Reshaping a minibinder against a kinesin light chain

The starting design is a helical minibinder of 92 residues, set against a kinesin light chain from Adineta steineri, possibly a single domain of that protein. All structures here are computed, so every effect on binding is a prediction rather than a measurement.

Target: MTSVFAGLSFTKHTMGLVKHALGQREEAISLLKETLEIRRQSYGDDHPDVAQVYYSLAVIYADTDDKQIAFQYAQTALNIYQAKLPKHHPSLKRASELVERISSYQRESILPQSEYHNVQE

Starting design: SKQEKKLDRFIDRVVKRLEEEGQDDDDAYQEEADRALERGEITKAEAREYLEELAEANDKDPSKVFEKYGISDRNLGRHLLFLVLVLQSEER

The binder's third and fifth helices lie against a largely hydrophobic helical surface formed by target F10, M15, V18 and L22. Nearby, binder D59 makes a salt bridge with target K19. From the second helix, binder D26 hydrogen-bonds to target Q52, and binder D27 pairs with target R94. Each step alters the running best, which at first is this design.

The first step changes R to L at position 78 and L to H at position 81. The arginine rests on target F10, while the leucine grazes target F10, T14 and L17. The expectation is that the pair greatly weakens binding. No reliable pose emerges, perhaps because histidine is too polar for this patch or leucine lacks arginine's reach.

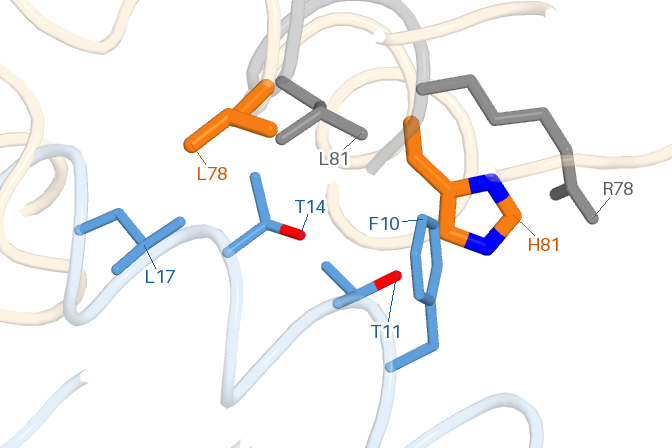
R to L at 78 and L to H at 81 near target F10, T11, T14 and L17, overlaid on the earlier pose, with old side chains gray, new ones orange and target residues blue. Here and below, any dashes link polar atoms that lie close in one sampled model; some don't hold up in repeat predictions, and the text doesn't count them.

The next step changes the same L to R at position 81, with L to G at position 87, which has no steady target contact. Relative to the running best, the variant is predicted to be a much poorer binder. Its placement is uncertain. Arginine brings charge to a greasy surface, and glycine may loosen the helix.

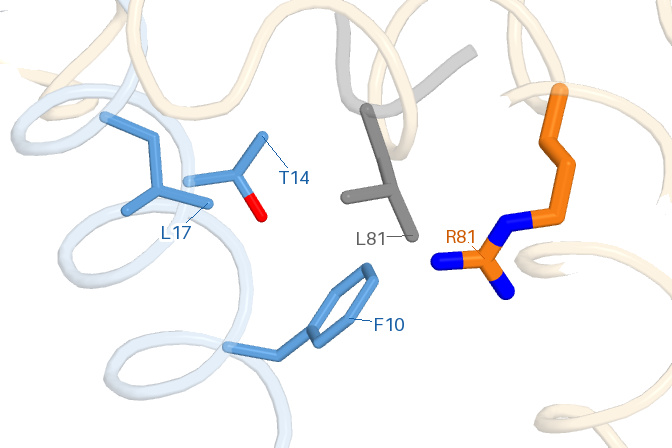
L to R at 81 near target F10, T14 and L17, overlaid on the earlier pose.

L to S at position 51, which packs against target V18, comes with L to Y at position 87. Together they are a large predicted loss for binding. The complex is poorly defined, plausibly because small, polar serine cannot cover the valine.

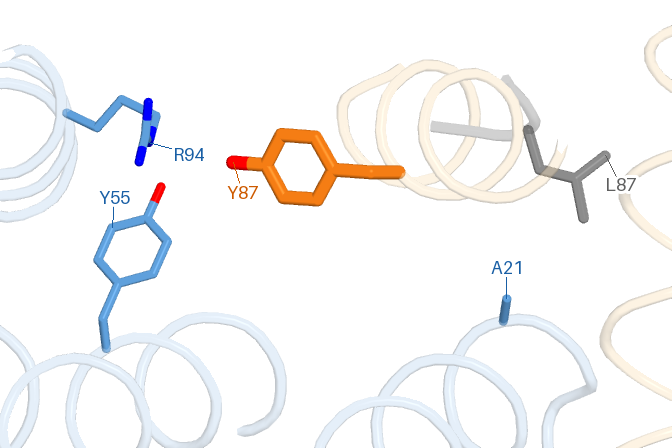
L to Y at 87 with target A21, Y55 and R94, overlaid on the earlier pose.

D to E at position 27 lengthens the residue touching target P90 and R94, while R to Q at position 48 shortens one that brushes target A21 and L22. Computed binding trails that of the running best. Without a dependable pose, neither substitution can be singled out.

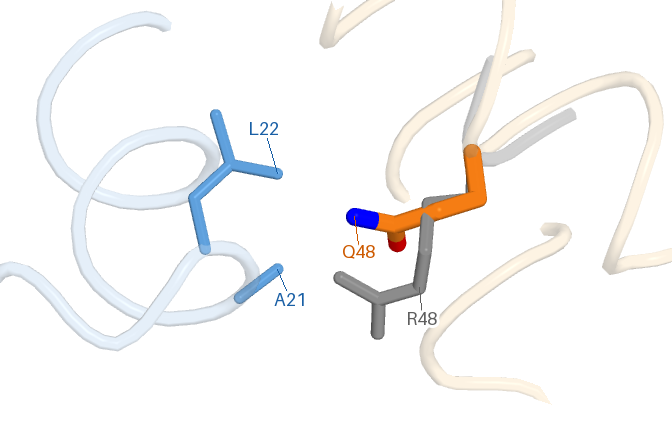
R to Q at 48 beside target A21 and L22, overlaid on the earlier pose.

L to Y at position 51 and R to F at position 78 put rings in place of the contacts with target V18 and F10, respectively. In the models, this appears to compromise binding severely, and no clear arrangement results. With serine and tyrosine both in losing variants, position 51 may need something of leucine's size.

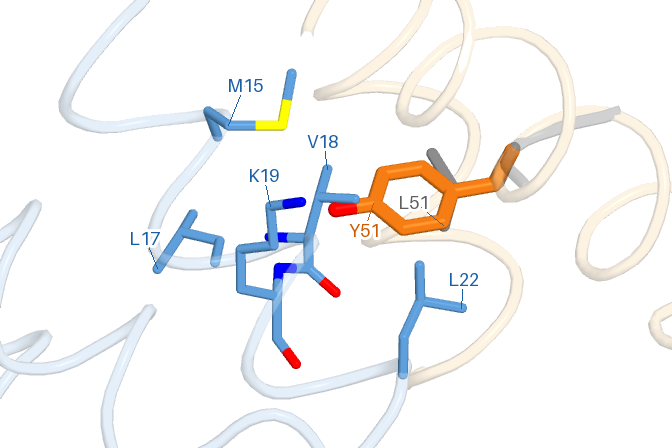
L to Y at 51 among target M15, L17, V18, K19 and L22, overlaid on the earlier pose.

The following step combines A to R at position 55, L to Y at position 81 and Q to L at position 88. The alanine sits against target M15, the leucine skims the patch around target F10, and the glutamine has no regular partner. Predicted affinity comes out far behind. The pose is unresolved, though arginine may well crowd a space that fits alanine.

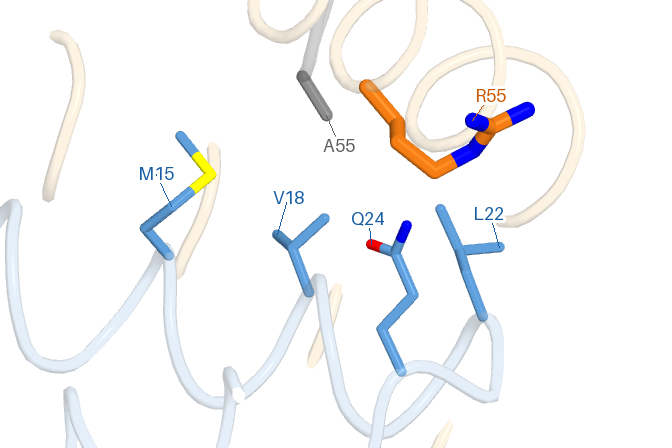
A to R at 55 with target M15, V18, L22 and Q24.

E to D at position 52 accompanies L to F at positions 80 and 81. The glutamate lies on target L22, binder L80 covers target M15 and V18, and binder L81 lightly meets target F10, T14 and L17. These substitutions are expected to weaken binding. The model settles on no firm pose, and two adjacent rings may be too bulky.

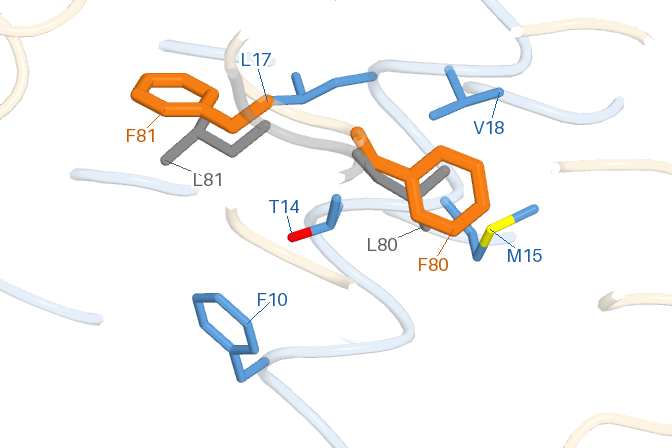
L to F at 80 and 81 with target F10, T14, M15, L17 and V18.

R to Q at position 48, at the edge of target A21 and L22, returns with L to I at position 80, over target M15 and V18. The result is modelled as a far poorer binder than the running best, with no trustworthy placement. Isoleucine branches closer to the backbone than leucine and may fit less well, although the glutamine could also be responsible.

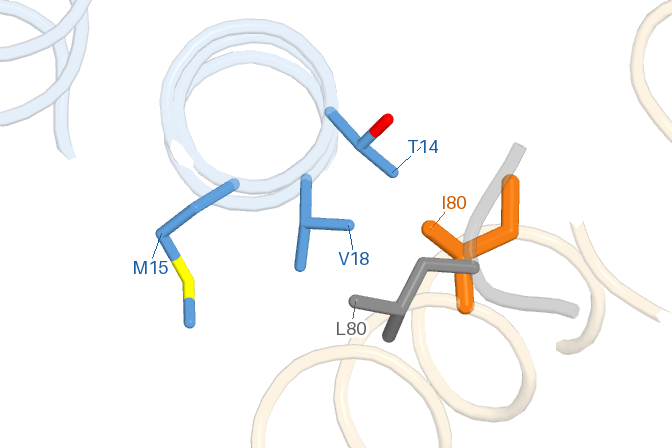
L to I at 80 beside target T14, M15 and V18.

A to G at position 55 and N to D at position 58 both concern target M15, which the alanine presses against and the asparagine only skims. The pair is a heavy predicted loss. No convincing complex forms in the model, possibly because a methyl group is lost and a charge arrives beside the methionine.

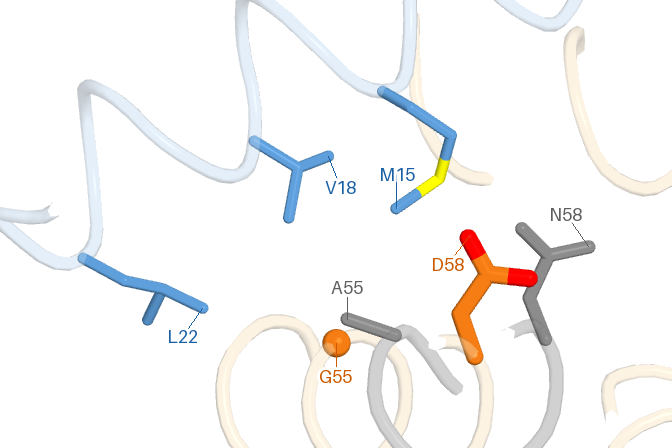
A to G at 55 and N to D at 58 with target M15, V18 and L22.

Next come E to D at position 21, Q to R at position 30 and D to N at position 61, none of which holds a steady target contact. Predicted binding surpasses that of the running best, and all three are carried forward. Only binder R30 gains a contact, lying against target R94. Arginines can stack, but their charges repel, so the contacts do not readily explain the gain.

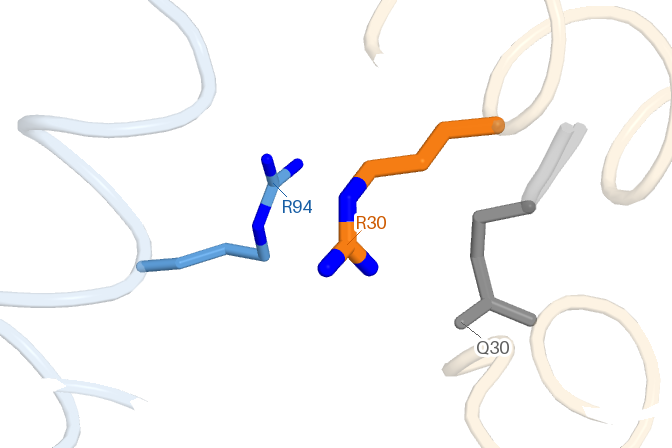
Q to R at 30 beside target R94.

Y to F at position 29 is paired with R to P at position 48. In the running best, the tyrosine rests on target F5 and the arginine hydrogen-bonds to the backbone of target A21. The pair appears to compromise modelled binding badly, leaving the pose in doubt. Proline cannot donate that bond and probably distorts the helix.

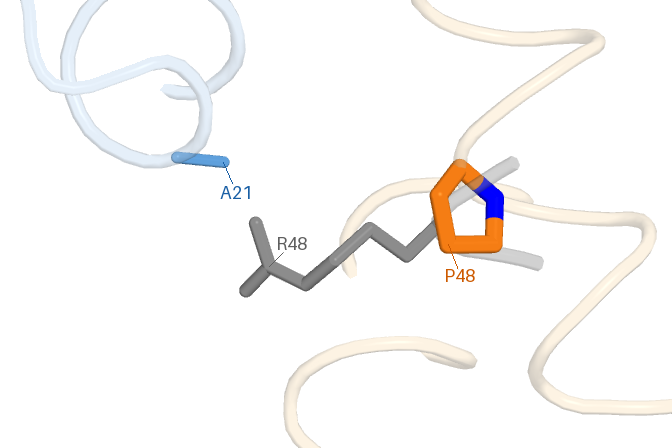
R to P at 48 beside target A21.

D to N at position 8, with no stable target contact, joins N to Y at position 58, at the fringe of target M15. Computed affinity comes out ahead, and both substitutions are kept. The tyrosine packs against target T11 and M15, and the backbone of binder G77 gains a hydrogen bond to target T11, while binder R30 stops packing on target R94. Better coverage of the methionine is the likely benefit, though it is not tested alone.

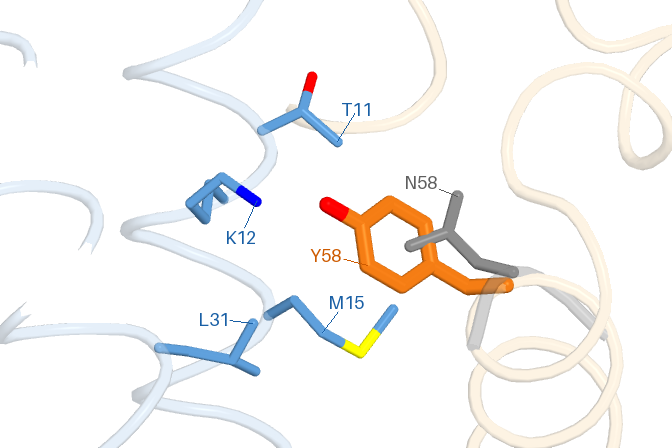
N to Y at 58 with target T11, K12, M15 and L31, the old binder overlaid on the new pose.

A to G at position 55, against target M15, is now tried with D to F at position 59, which pairs with target K19 near the like-charged target E27. The forecast is much weaker binding. No secure pose is found. Phenylalanine cannot make the salt bridge, and glycine again removes a small packing surface.

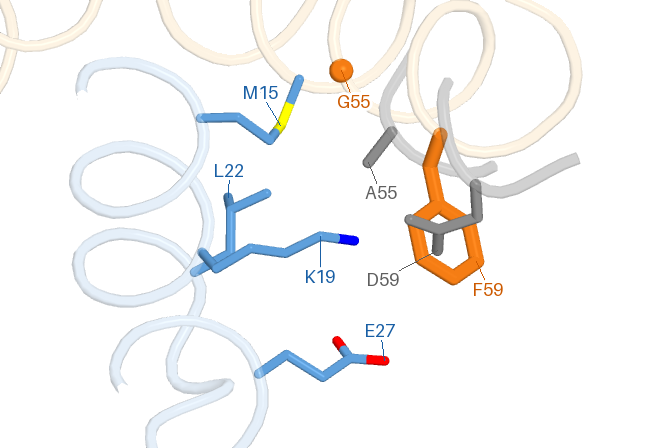
A to G at 55 and D to F at 59 with target M15, K19, L22 and E27.

E to K at position 52 and L to M at position 80 replace the residue on target L22 and the one spanning target T14, M15 and V18. Relative to the running best, they make a poorer binder in the prediction. Lysine scarcely reaches target L22, methionine loses target T14, and the hydrogen bonds from binder R48 and G77 disappear. The fit seems to loosen across both helices.

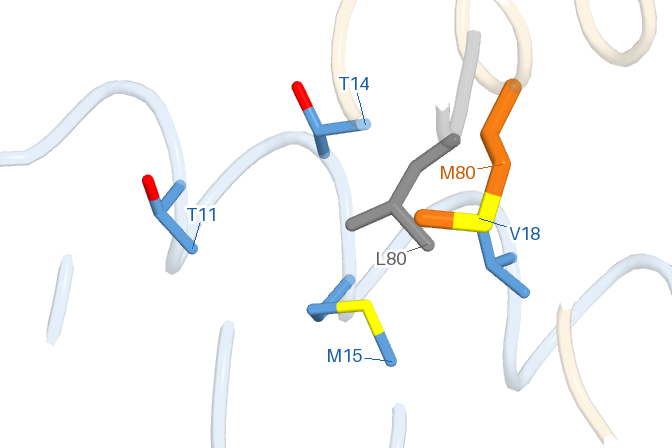
L to M at 80 with target T11, T14, M15 and V18.

D to Q at position 59 alters the partner of target K19, and L to V at position 80 shortens the residue over target T14, M15 and V18. This is a large computed loss, with no well-defined pose. Every replacement of binder L80 has come in a losing variant, suggesting that its shape matters, though the missing charge may count too.

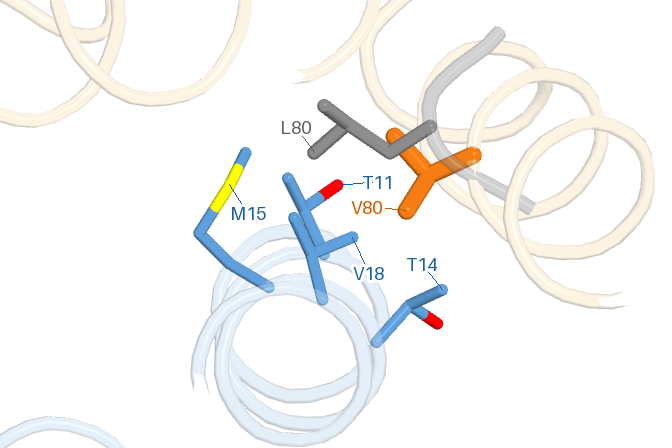
L to V at 80 with target T11, T14, M15 and V18.

A to G at position 28 and H to Y at position 79 change residues without lasting target contacts. Modelled binding exceeds that of the running best, so both are retained. Neither new residue engages the target, and the bond from binder G77 to target T11 is lost. The contacts leave this gain unexplained.

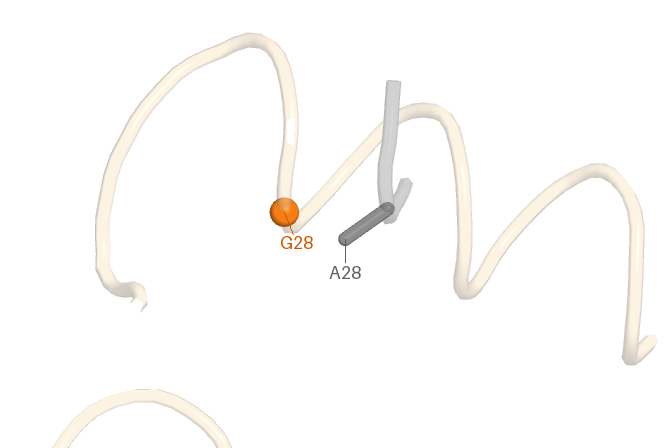
A to G at 28, with no target residue close enough to be drawn.

Y to D at position 58 and R to K at position 78 replace the ring on target M15 and the arginine on target F5 and F10. By prediction, they sharply compromise binding. Aspartate makes no steady contact, and lysine keeps only target F5. Binder D27 gains a hydrogen bond to target S91, but binder D59 loses its salt bridge and binder L76 leaves target T11. Exposing the target's hydrophobic side chains is a plausible cause.

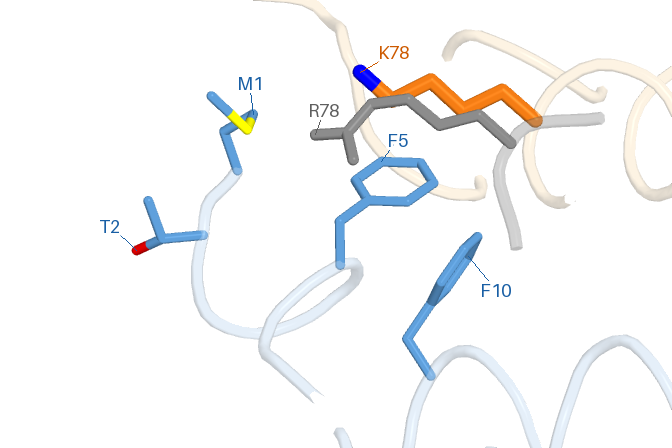
R to K at 78 with target M1, T2, F5 and F10.

D to E at position 25, a loop residue grazing target F5, comes with E to D at position 52, on target L22. Expected affinity falls far behind. Binder E25 now brushes target H89 and R94, and binder D52 hardly meets target L22. New contacts from binder D73 to target L8, F10 and T11 suggest a shifted pose, but evidently do not compensate.

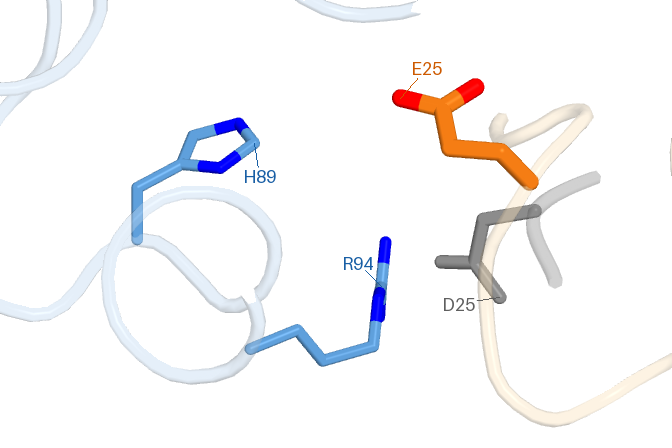
D to E at 25 with target H89 and R94, the old binder overlaid on the new pose.

D to E at position 27, where the aspartate now lacks a steady contact, is combined with Y to W at position 58, on target M15. The expectation is stronger binding, and both are kept. Glutamate reaches target P90 and forms a salt bridge with target R94, while tryptophan spans target M15 and L31. Either added reach could help. The same glutamate appeared earlier in a losing pair, so its value may depend on its surroundings.

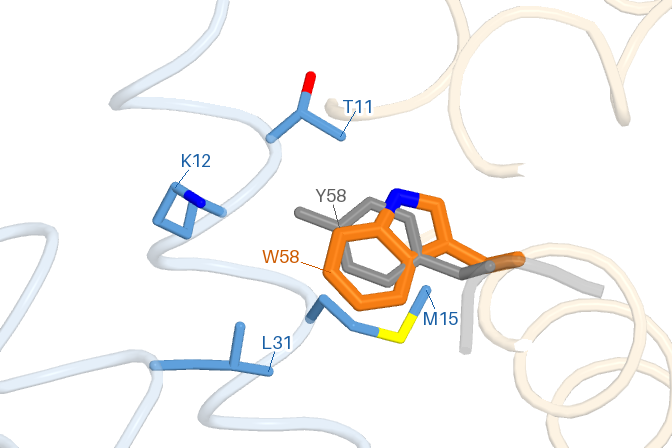
Y to W at 58 with target T11, K12, M15 and L31.

This variant is the best overall, with a confidently modelled interface and far better predicted binding than the start. It keeps the substitutions at positions 8, 21, 27, 28, 30, 58, 61 and 79.

Final design: SKQEKKLNRFIDRVVKRLEEDGQDDDEGYREEADRALERGEITKAEAREYLEELAEAWDKNPSKVFEKYGISDRNLGRYLLFLVLVLQSEER

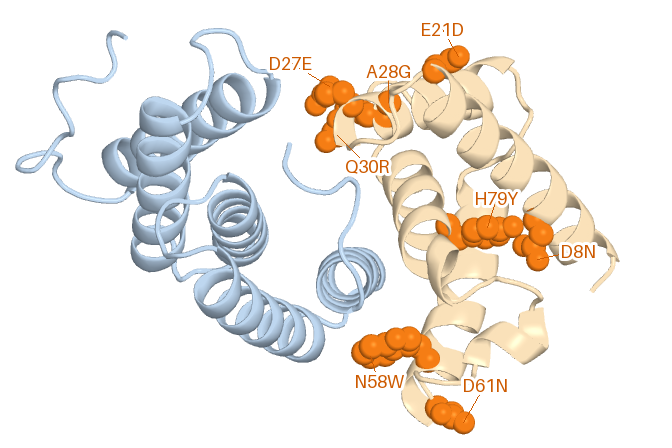
The final complex, target pale blue and binder pale orange, with side chains that differ from the start as orange spheres.

The predictions favor a closely fitted hydrophobic center: binder leucines at 51, 80 and 81 and valine at 84 over target F10, T14, M15, L17 and V18. They favor a small alanine at binder position 55 and a large aromatic at 58, reaching target M15 and L31.

Around that center, they favor binder R78 on target F5 and F10, binder R48 at the backbone of target A21, and binder E52 on target L22. Acidic residues at binder positions 27 and 59 meet target R94 and K19, while binder D26 bonds to target Q52. The changes to avoid are charge at 58 or 81, reshaped central leucines, glycine or proline at helical contacts, and loss of the acid at 59. Because substitutions always came in groups, each of these preferences remains an inference.